# Mutating a nanobody against a Bacillaceae monooxygenase

The target is an antibiotic biosynthesis monooxygenase from Bacillaceae.

Target sequence: MIYITAYMNVKREYRDTFLEKVKELIERSNEEEGNYSYRLYEEVDQSNQFVMLEQWRDQHAIDLHNQSEHFQTFFDFAKKILNEPLTIKRFINDDD

Starting nanobody, numbered sequentially like the target: EVQLVESGGGLVQAGGSLRLSCVASGINIKDNYLAWYRQPPGNERDWVATILGKTTFYADSVKGRFTVSRDNAKNTLYLQMNSLEPEDTATYYCWDLEEGIWGQGTLVTVSS

Predicted starting complex, target first:
Amino acid sequence: MIYITAYMNVKREYRDTFLEKVKELIERSNEEEGNYSYRLYEEVDQSNQFVMLEQWRDQHAIDLHNQSEHFQTFFDFAKKILNEPLTIKRFINDDD
Amino acid sequence: EVQLVESGGGLVQAGGSLRLSCVASGINIKDNYLAWYRQPPGNERDWVATILGKTTFYADSVKGRFTVSRDNAKNTLYLQMNSLEPEDTATYYCWDLEEGIWGQGTLVTVSS
């Protein structure tokens, strides 16, 4: 089981466009065979500070996700709208 | 302490090639999420390329000319730059997406 946190500090002027485009990413990612969870959260007191919390069966499932059209399309969009470079943390739980 | 050190920059003529290295210490970069950025003189830092595990992404301006790769045995990220243009002149930085750290940069100058 692998957990991912992906932090996105979205430029204020792109908030509505980001929320519109991220819906397709979430829907398509939840349909992937190796995905257990793909959920977007916003920090309560820090508008436009988002985290995607993801749960994947294994690294192979994540590699397929990274190669998917829905991820690549979103990644190309996201690089234009963040205030700072994207950060991604992976957590491996071997006990599952 | 985690550090990233870029090297391999220099002066090269247009049409030439250059390979940049980013050596990591204090972390193992195996399968890490890593990127190259560049800062042209007098401009903001621009994204160049990203490697997420086995998947690579490139800015439109460098597609087909630049290749990102890594050598896990040497704990090193590479950027192979071919068909260089004067517009590629910049200080190049590596970025570790997982640690949230920058390298110190290496200057590339492409002469016409």

All structures and binding outcomes here come from computation, and none has been measured.

## 1. What does F57M do in CDR2?

The nanobody's Phe57 rests against the target's helical residues Phe71, Gln72 and Phe75. Methionine is predicted to be harmless here, with no gain, so the starting design remains the template. It reaches the same three residues, suggesting that a flexible hydrophobic side chain can stand in for the ring.

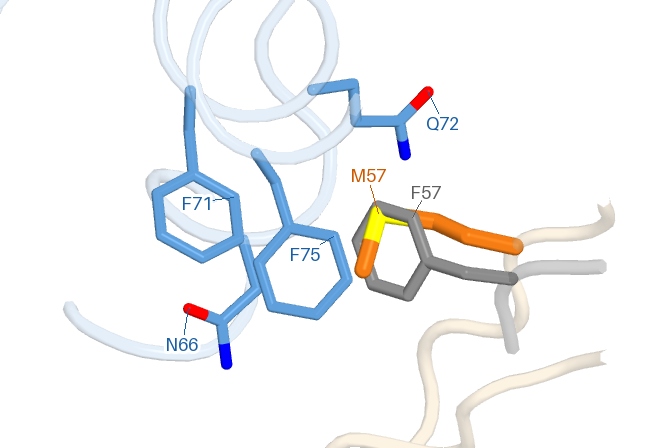
F57M beside the target's Phe71, Gln72 and Phe75, with the old side chain in gray, the new one in orange and target residues in blue. Each close-up shows one of several predicted models, with close polar atoms joined by dashes; only those that persist from model to model count as bonds in the text.

## 2. How does E98L fare in CDR3?

The nanobody's Glu98 forms a salt bridge with Arg90 on a target strand. The mutation is predicted to diminish binding sharply. Leucine contacts the target's Lys89 and makes a backbone hydrogen bond to it, but that apparently cannot replace the charge pair. The nanobody's Tyr33 also loses touch with Arg90.

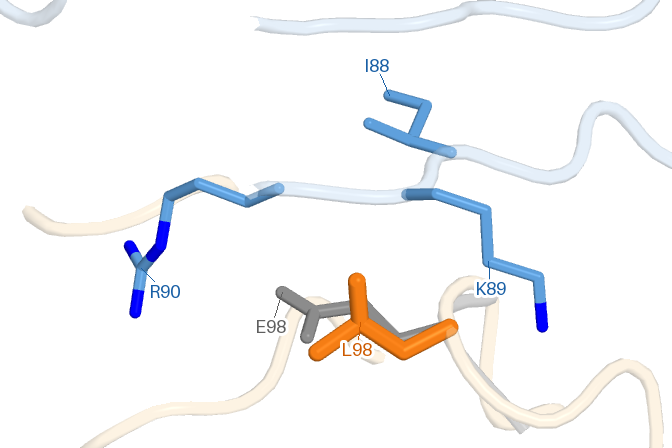
E98L with the target's Ile88, Lys89 and Arg90.

## 3. What happens with T55Q+E98D?

Thr55 in CDR2 lies against the target's Asn66 and Gln67, while Glu98 pairs with its Arg90. Together the mutations are predicted to be very harmful, and the complex cannot be modelled reliably. Aspartate keeps the charge with less reach, and glutamine is longer than threonine, so either could be responsible.

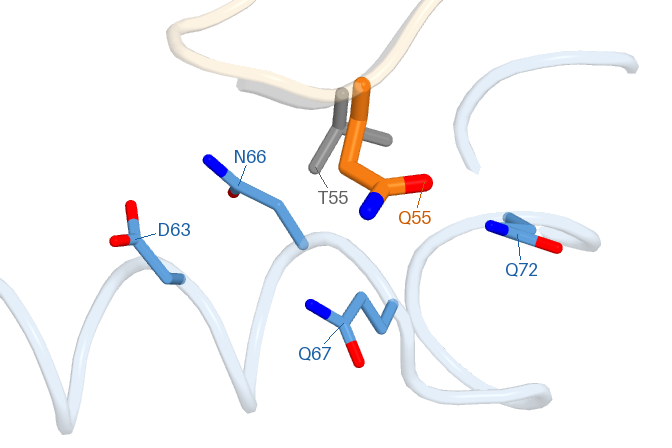
T55Q near the target's Asp63, Asn66, Gln67 and Gln72.

## 4. What is the effect of L52F?

Leu52 in CDR2 nestles against the target's Asn66 and Phe71. Phenylalanine is predicted to diminish binding. It keeps both neighbors and also reaches the target's Phe75, so the contacts alone do not explain the loss. The ring may simply fit less well.

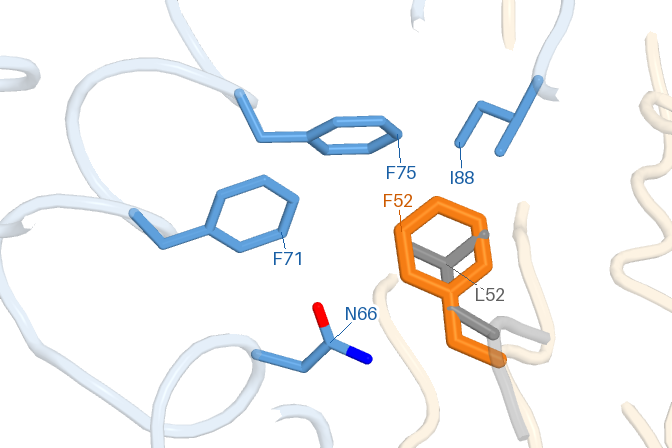
L52F among the target's Asn66, Phe71, Phe75 and Ile88.

## 5. What does E98F change?

This variant puts a ring in place of the nanobody's Glu98, the partner of the target's Arg90. It is predicted to be harmful, though less so than leucine. Phe98 leans on the target's Ile88 and Arg90 and makes a backbone hydrogen bond to Lys89, but the missing salt bridge probably outweighs these contacts.

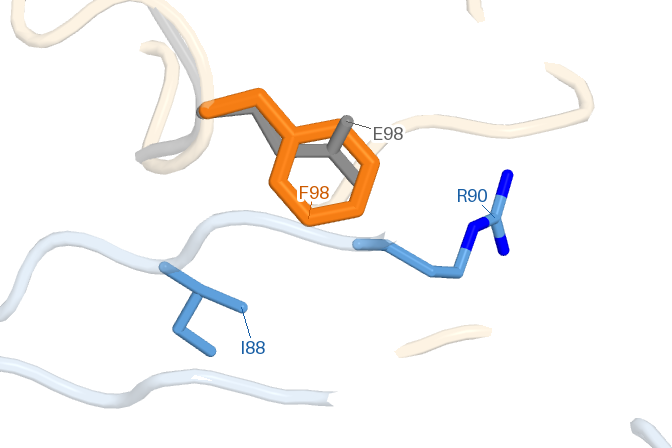
E98F next to the target's Ile88 and Arg90.

## 6. Does G100Q make a difference?

Gly100 in CDR3 only grazes the target's Thr87. Predicted binding is essentially unchanged with glutamine, and the template stays as it is. The new side chain does settle against Thr87, which suggests there is room here but little to gain from this contact.

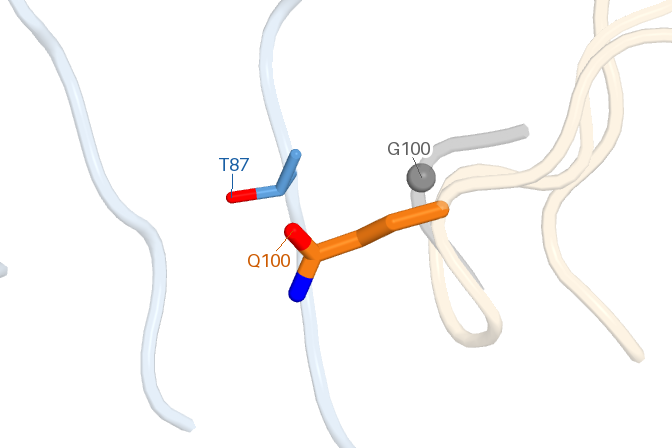
G100Q beside the target's Thr87.

## 7. What follows from N32R in CDR1?

The nanobody's Asn32 has only glancing contact with the target's Arg90. Arginine is predicted to boost binding, and this variant becomes the template. Arg32 itself hardly meets the target, but the nanobody's Tyr33 gains a hydrogen bond to Asn66, and its Lys54 a salt bridge to Asp63. The benefit is probably indirect, perhaps from a shift in the loops.

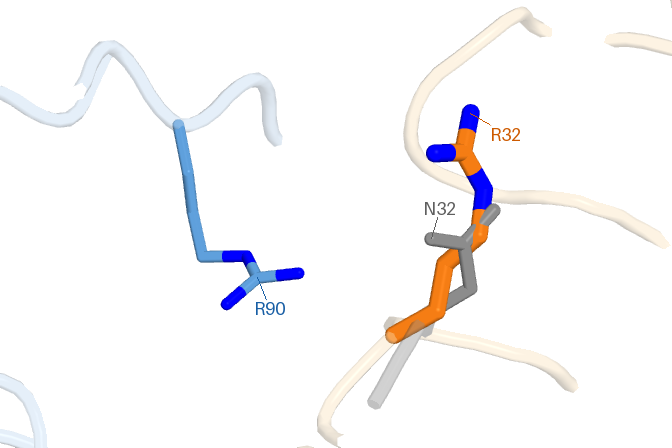
N32R near the target's Arg90.

## 8. How does T50R play out?

Thr50 in CDR2 sits against the target's Phe75. The prediction for arginine is a severe loss of binding, with no trustworthy arrangement of the two proteins. A long, charged side chain plausibly lacks room against this aromatic surface.

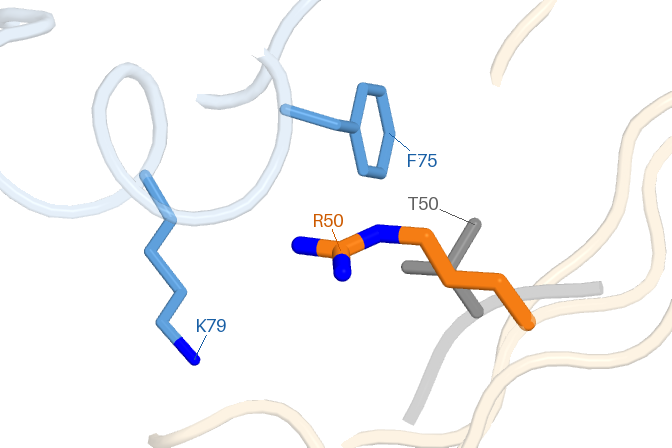
T50R with the target's Phe75 and Lys79.

## 9. What about E98W?

Tryptophan now replaces the nanobody's Glu98, opposite the target's Arg90. This is predicted to be strongly harmful. The ring lies along the target's Lys89 and Arg90 but offers no negative charge, and the nanobody's Asp31 and Tyr33 also lose their contacts with Arg90. Bulk may be disturbing the neighbors on top of the lost salt bridge.

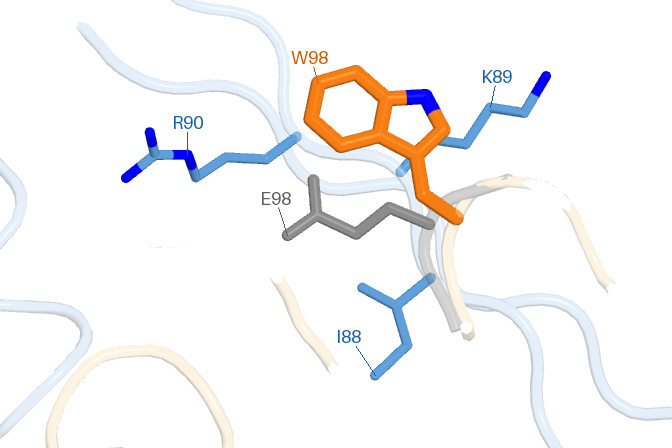
E98W alongside the target's Ile88, Lys89 and Arg90.

## 10. Where does E98G lead?

Here the nanobody's Glu98 side chain, which reaches the target's Arg90, is removed altogether. The variant is predicted to diminish binding. Glycine just brushes the target's Ile88 and Lys89, and both interactions gained with N32R disappear. Since small and large uncharged replacements all fall short, the charge pair looks like the common factor.

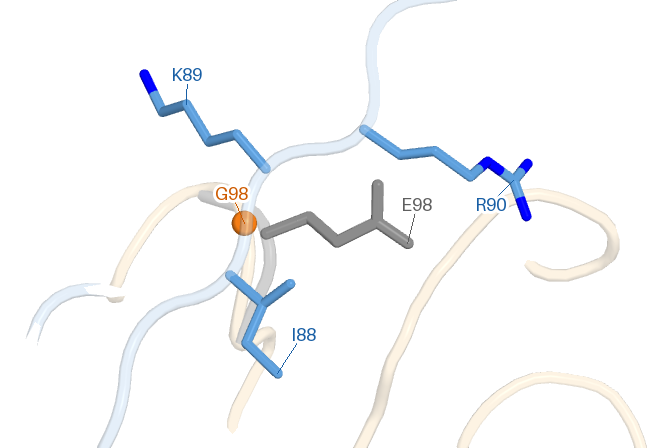
E98G by the target's Ile88, Lys89 and Arg90.

## 11. What comes of L52Q+F57Y?

The nanobody's Leu52 and Phe57 flank the target's Phe71, with Leu52 also meeting Asn66, and Phe57 meeting Gln72 and Phe75. The pair is predicted to be very harmful, and no dependable model of the complex emerges. Both mutations bring polar groups to a largely hydrophobic patch, a likely cause, though their effects cannot be separated.

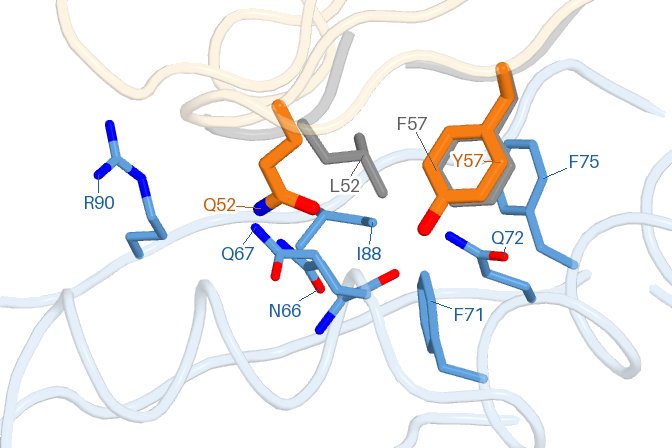
L52Q+F57Y laid onto the template's pose, near the target's Asn66, Phe71, Gln72 and Phe75.

## 12. How does L97Q affect CDR3?

The nanobody's Leu97 touches the target's Leu86 and Ile88, and its backbone hydrogen-bonds to that of Ile88. Glutamine is predicted to be harmful. It keeps that bond and adds one to the Leu86 backbone, but the nanobody's Trp95 loses its own bond there and its contact with Thr87, while Trp102 leaves the target's Pro85. Glutamine may be displacing useful neighbors.

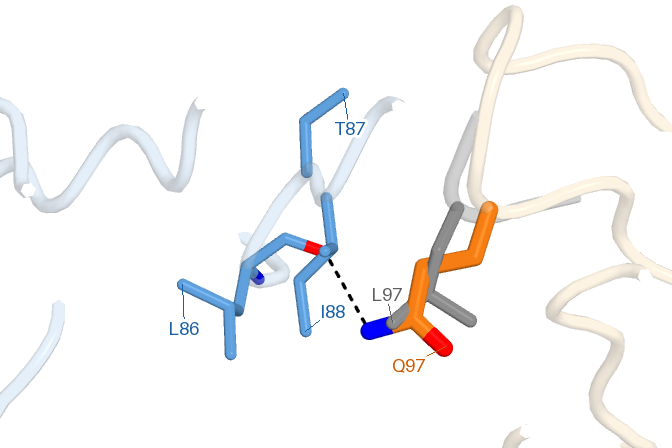
L97Q along the target's Leu86, Thr87 and Ile88.

## 13. What does T50L do?

This variant makes the nanobody's Thr50, which touches the target's Phe75, larger and more hydrophobic. Binding is predicted to diminish. Leucine still meets Phe75, so the contacts give no clear reason. Taken with T50R, the result suggests that space is limited.

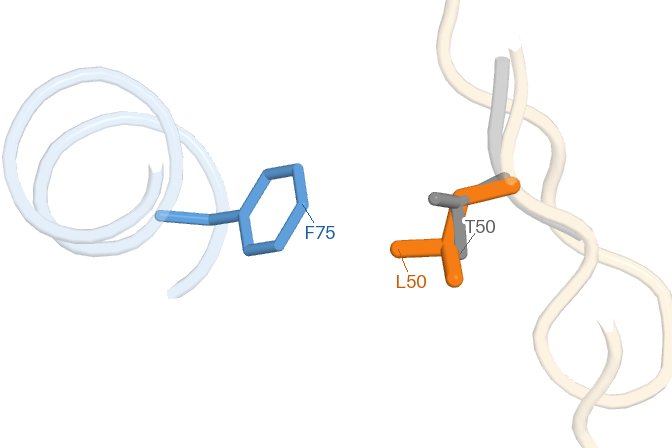
T50L against the target's Phe75.

## 14. How does D31F+L52D fare?

The nanobody's Asp31 makes a backbone hydrogen bond to the target's Arg90, and Leu52 rests on its Asn66 and Phe71. The combination is predicted to diminish binding drastically, leaving the binding position uncertain. Burying a charge beside Phe71 would probably be costly, but the new ring at position 31 could also contribute.

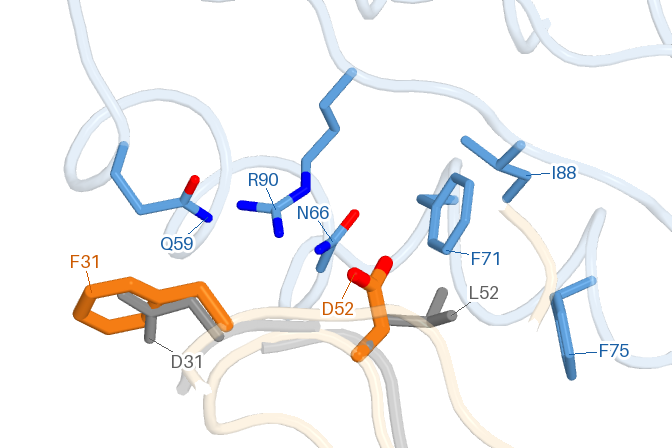
D31F+L52D laid onto the template's pose, with the target's Gln59, Asn66, Phe71 and Arg90.

## 15. What happens with L97G?

The nanobody's Leu97 offers a side chain to the target's Leu86 and Ile88, plus a backbone hydrogen bond to Ile88. Glycine is predicted to be helpful, and this variant, which retains N32R, becomes the template.

The backbone bond survives. The nanobody's Tyr33 trades its hydrogen bond to the target's Asn66 for one to the Leu86 backbone, and Lys30 takes over from Asp31 in bonding to Arg90. Removing the side chain may give the loops room to settle, which glutamine would not, even though Asp31 ends up near the target's like-charged Asp63.

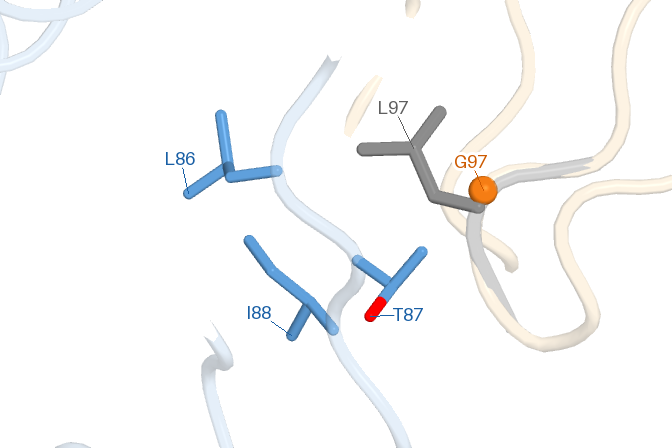
L97G along the target's Leu86, Thr87 and Ile88.

## 16. What is the effect of Y33R+T55S?

The nanobody's Tyr33 now contacts the target's Thr87 and Ile88 and bonds to the Leu86 backbone, while Thr55 meets Asn66 and Gln67. These mutations are predicted to be highly harmful together. Arg33 touches Leu86 and Ile88 without the hydrogen bond, Ser55 only skims the helix, and the nanobody's Lys54 loses its salt bridge to Asp63. Both sides of the interface seem to loosen, so neither mutation can be singled out.

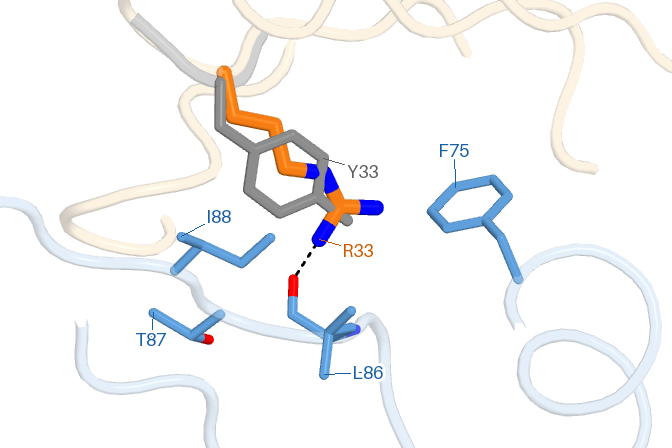
Y33R near the target's Phe75, Leu86, Thr87 and Ile88.

## 17. What does L52S change?

In this template, the nanobody's Leu52 touches the target's Asn66, Phe71 and Ile88, with a backbone hydrogen bond to Asn66. A steep fall in binding is predicted for serine. It scarcely reaches the target, and the salt bridge from the nanobody's Lys54 to Asp63 breaks. With phenylalanine also unfavorable, both leucine's size and its hydrophobicity appear to matter.

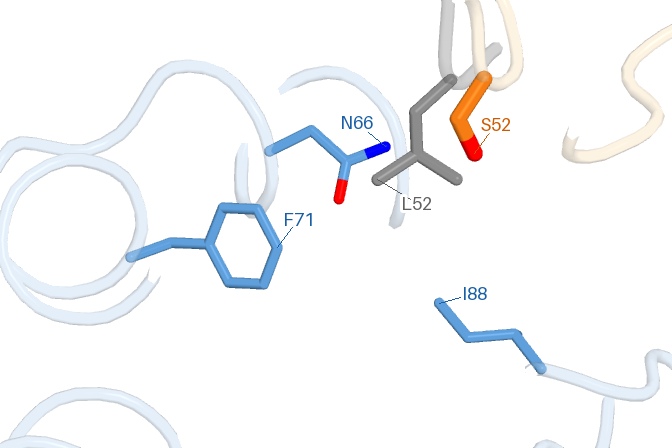
L52S among the target's Asn66, Phe71 and Ile88.

## 18. How does K30E+Y33H play out?

In CDR1, Lys30 makes a backbone hydrogen bond to the target's Arg90, and Tyr33 lies over its Thr87 and Ile88 while bonding to Leu86. The pair is predicted to boost binding and is carried into the template.

Glu30 keeps the bond to Arg90. His33 fits against Leu86 and Ile88 and hydrogen-bonds to the Ile88 backbone, and the nanobody's Trp95 regains contact with Thr87. A smaller ring may suit this strand, and a negative charge may suit the surroundings of Arg90, but neither mutation is tested alone.

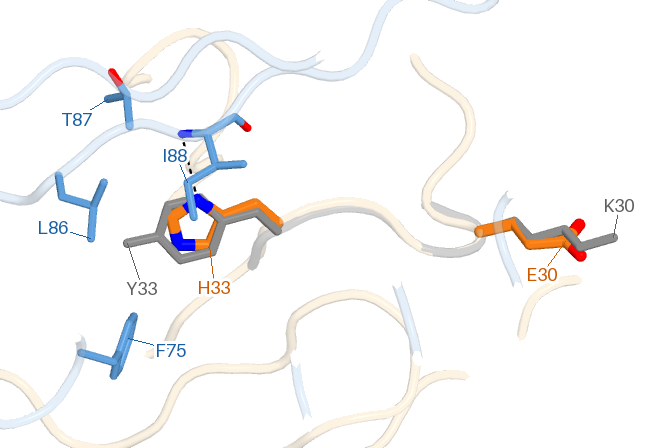
K30E+Y33H, with the target's Phe75, Leu86, Thr87 and Ile88 drawn.

## 19. What follows from G53V?

Gly53 in CDR2 passes lightly by the target's Gln59, Asp63 and Asn66. Valine is predicted to diminish binding greatly. It presses against Gln59, while the nanobody's Asp31 loses that contact and Glu30 loses its bond to the target's Arg90. The branched side chain may push CDR1 aside or strain a turn that suits glycine.

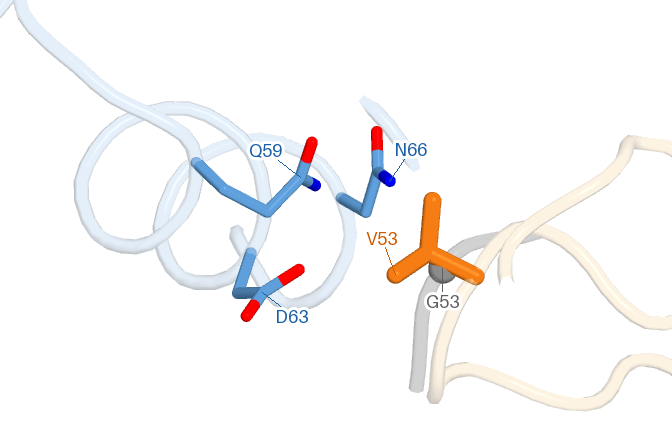
G53V near the target's Gln59, Asp63 and Asn66.

## What this target wants from a binder

The best design overall is variant 18, carrying K30E+N32R+Y33H+L97G. It is predicted to bind far better than the start, and its interface is modelled with confidence.

Final sequence: EVQLVESGGGLVQAGGSLRLSCVASGINIEDRHLAWYRQPPGNERDWVATILGKTTFYADSVKGRFTVSRDNAKNTLYLQMNSLEPEDTATYYCWDGEEGIWGQGTLVTVSS

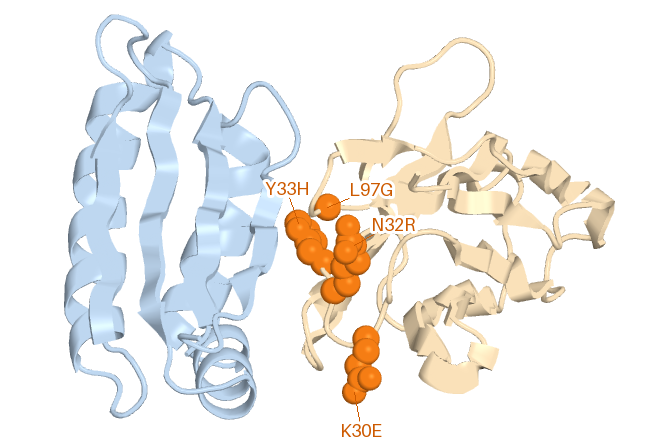
The final complex, with the target in pale blue, the nanobody in pale orange and the side chains that differ from the start as orange spheres.

Along the target's strand from Thr87 to Arg90, the predictions favor backbone hydrogen bonds and complementary charge. The nanobody's Gly97 and His33 bond to the Ile88 backbone, while Glu98 pairs with Arg90 and Glu99 with Lys89. Its Tyr37 and Trp95 cover the adjoining Pro85. Arginine is favored at nanobody position 32, apparently indirectly, and Glu30 and His33 are supported only as a pair.

On the target's helical face, they favor closely sized side chains: leucine at nanobody position 52 against Phe71, a small threonine at 50 against Phe75, and phenylalanine or methionine at 57 across both. The nanobody's Lys54 supplies a positive charge for the target's Asp63.

The changes to avoid in the nanobody, by these predictions, are removing the charge of Glu98, enlarging Thr50 or Gly53, and making Leu52 polar or bulkier. An added contact is no gain if it displaces better ones nearby.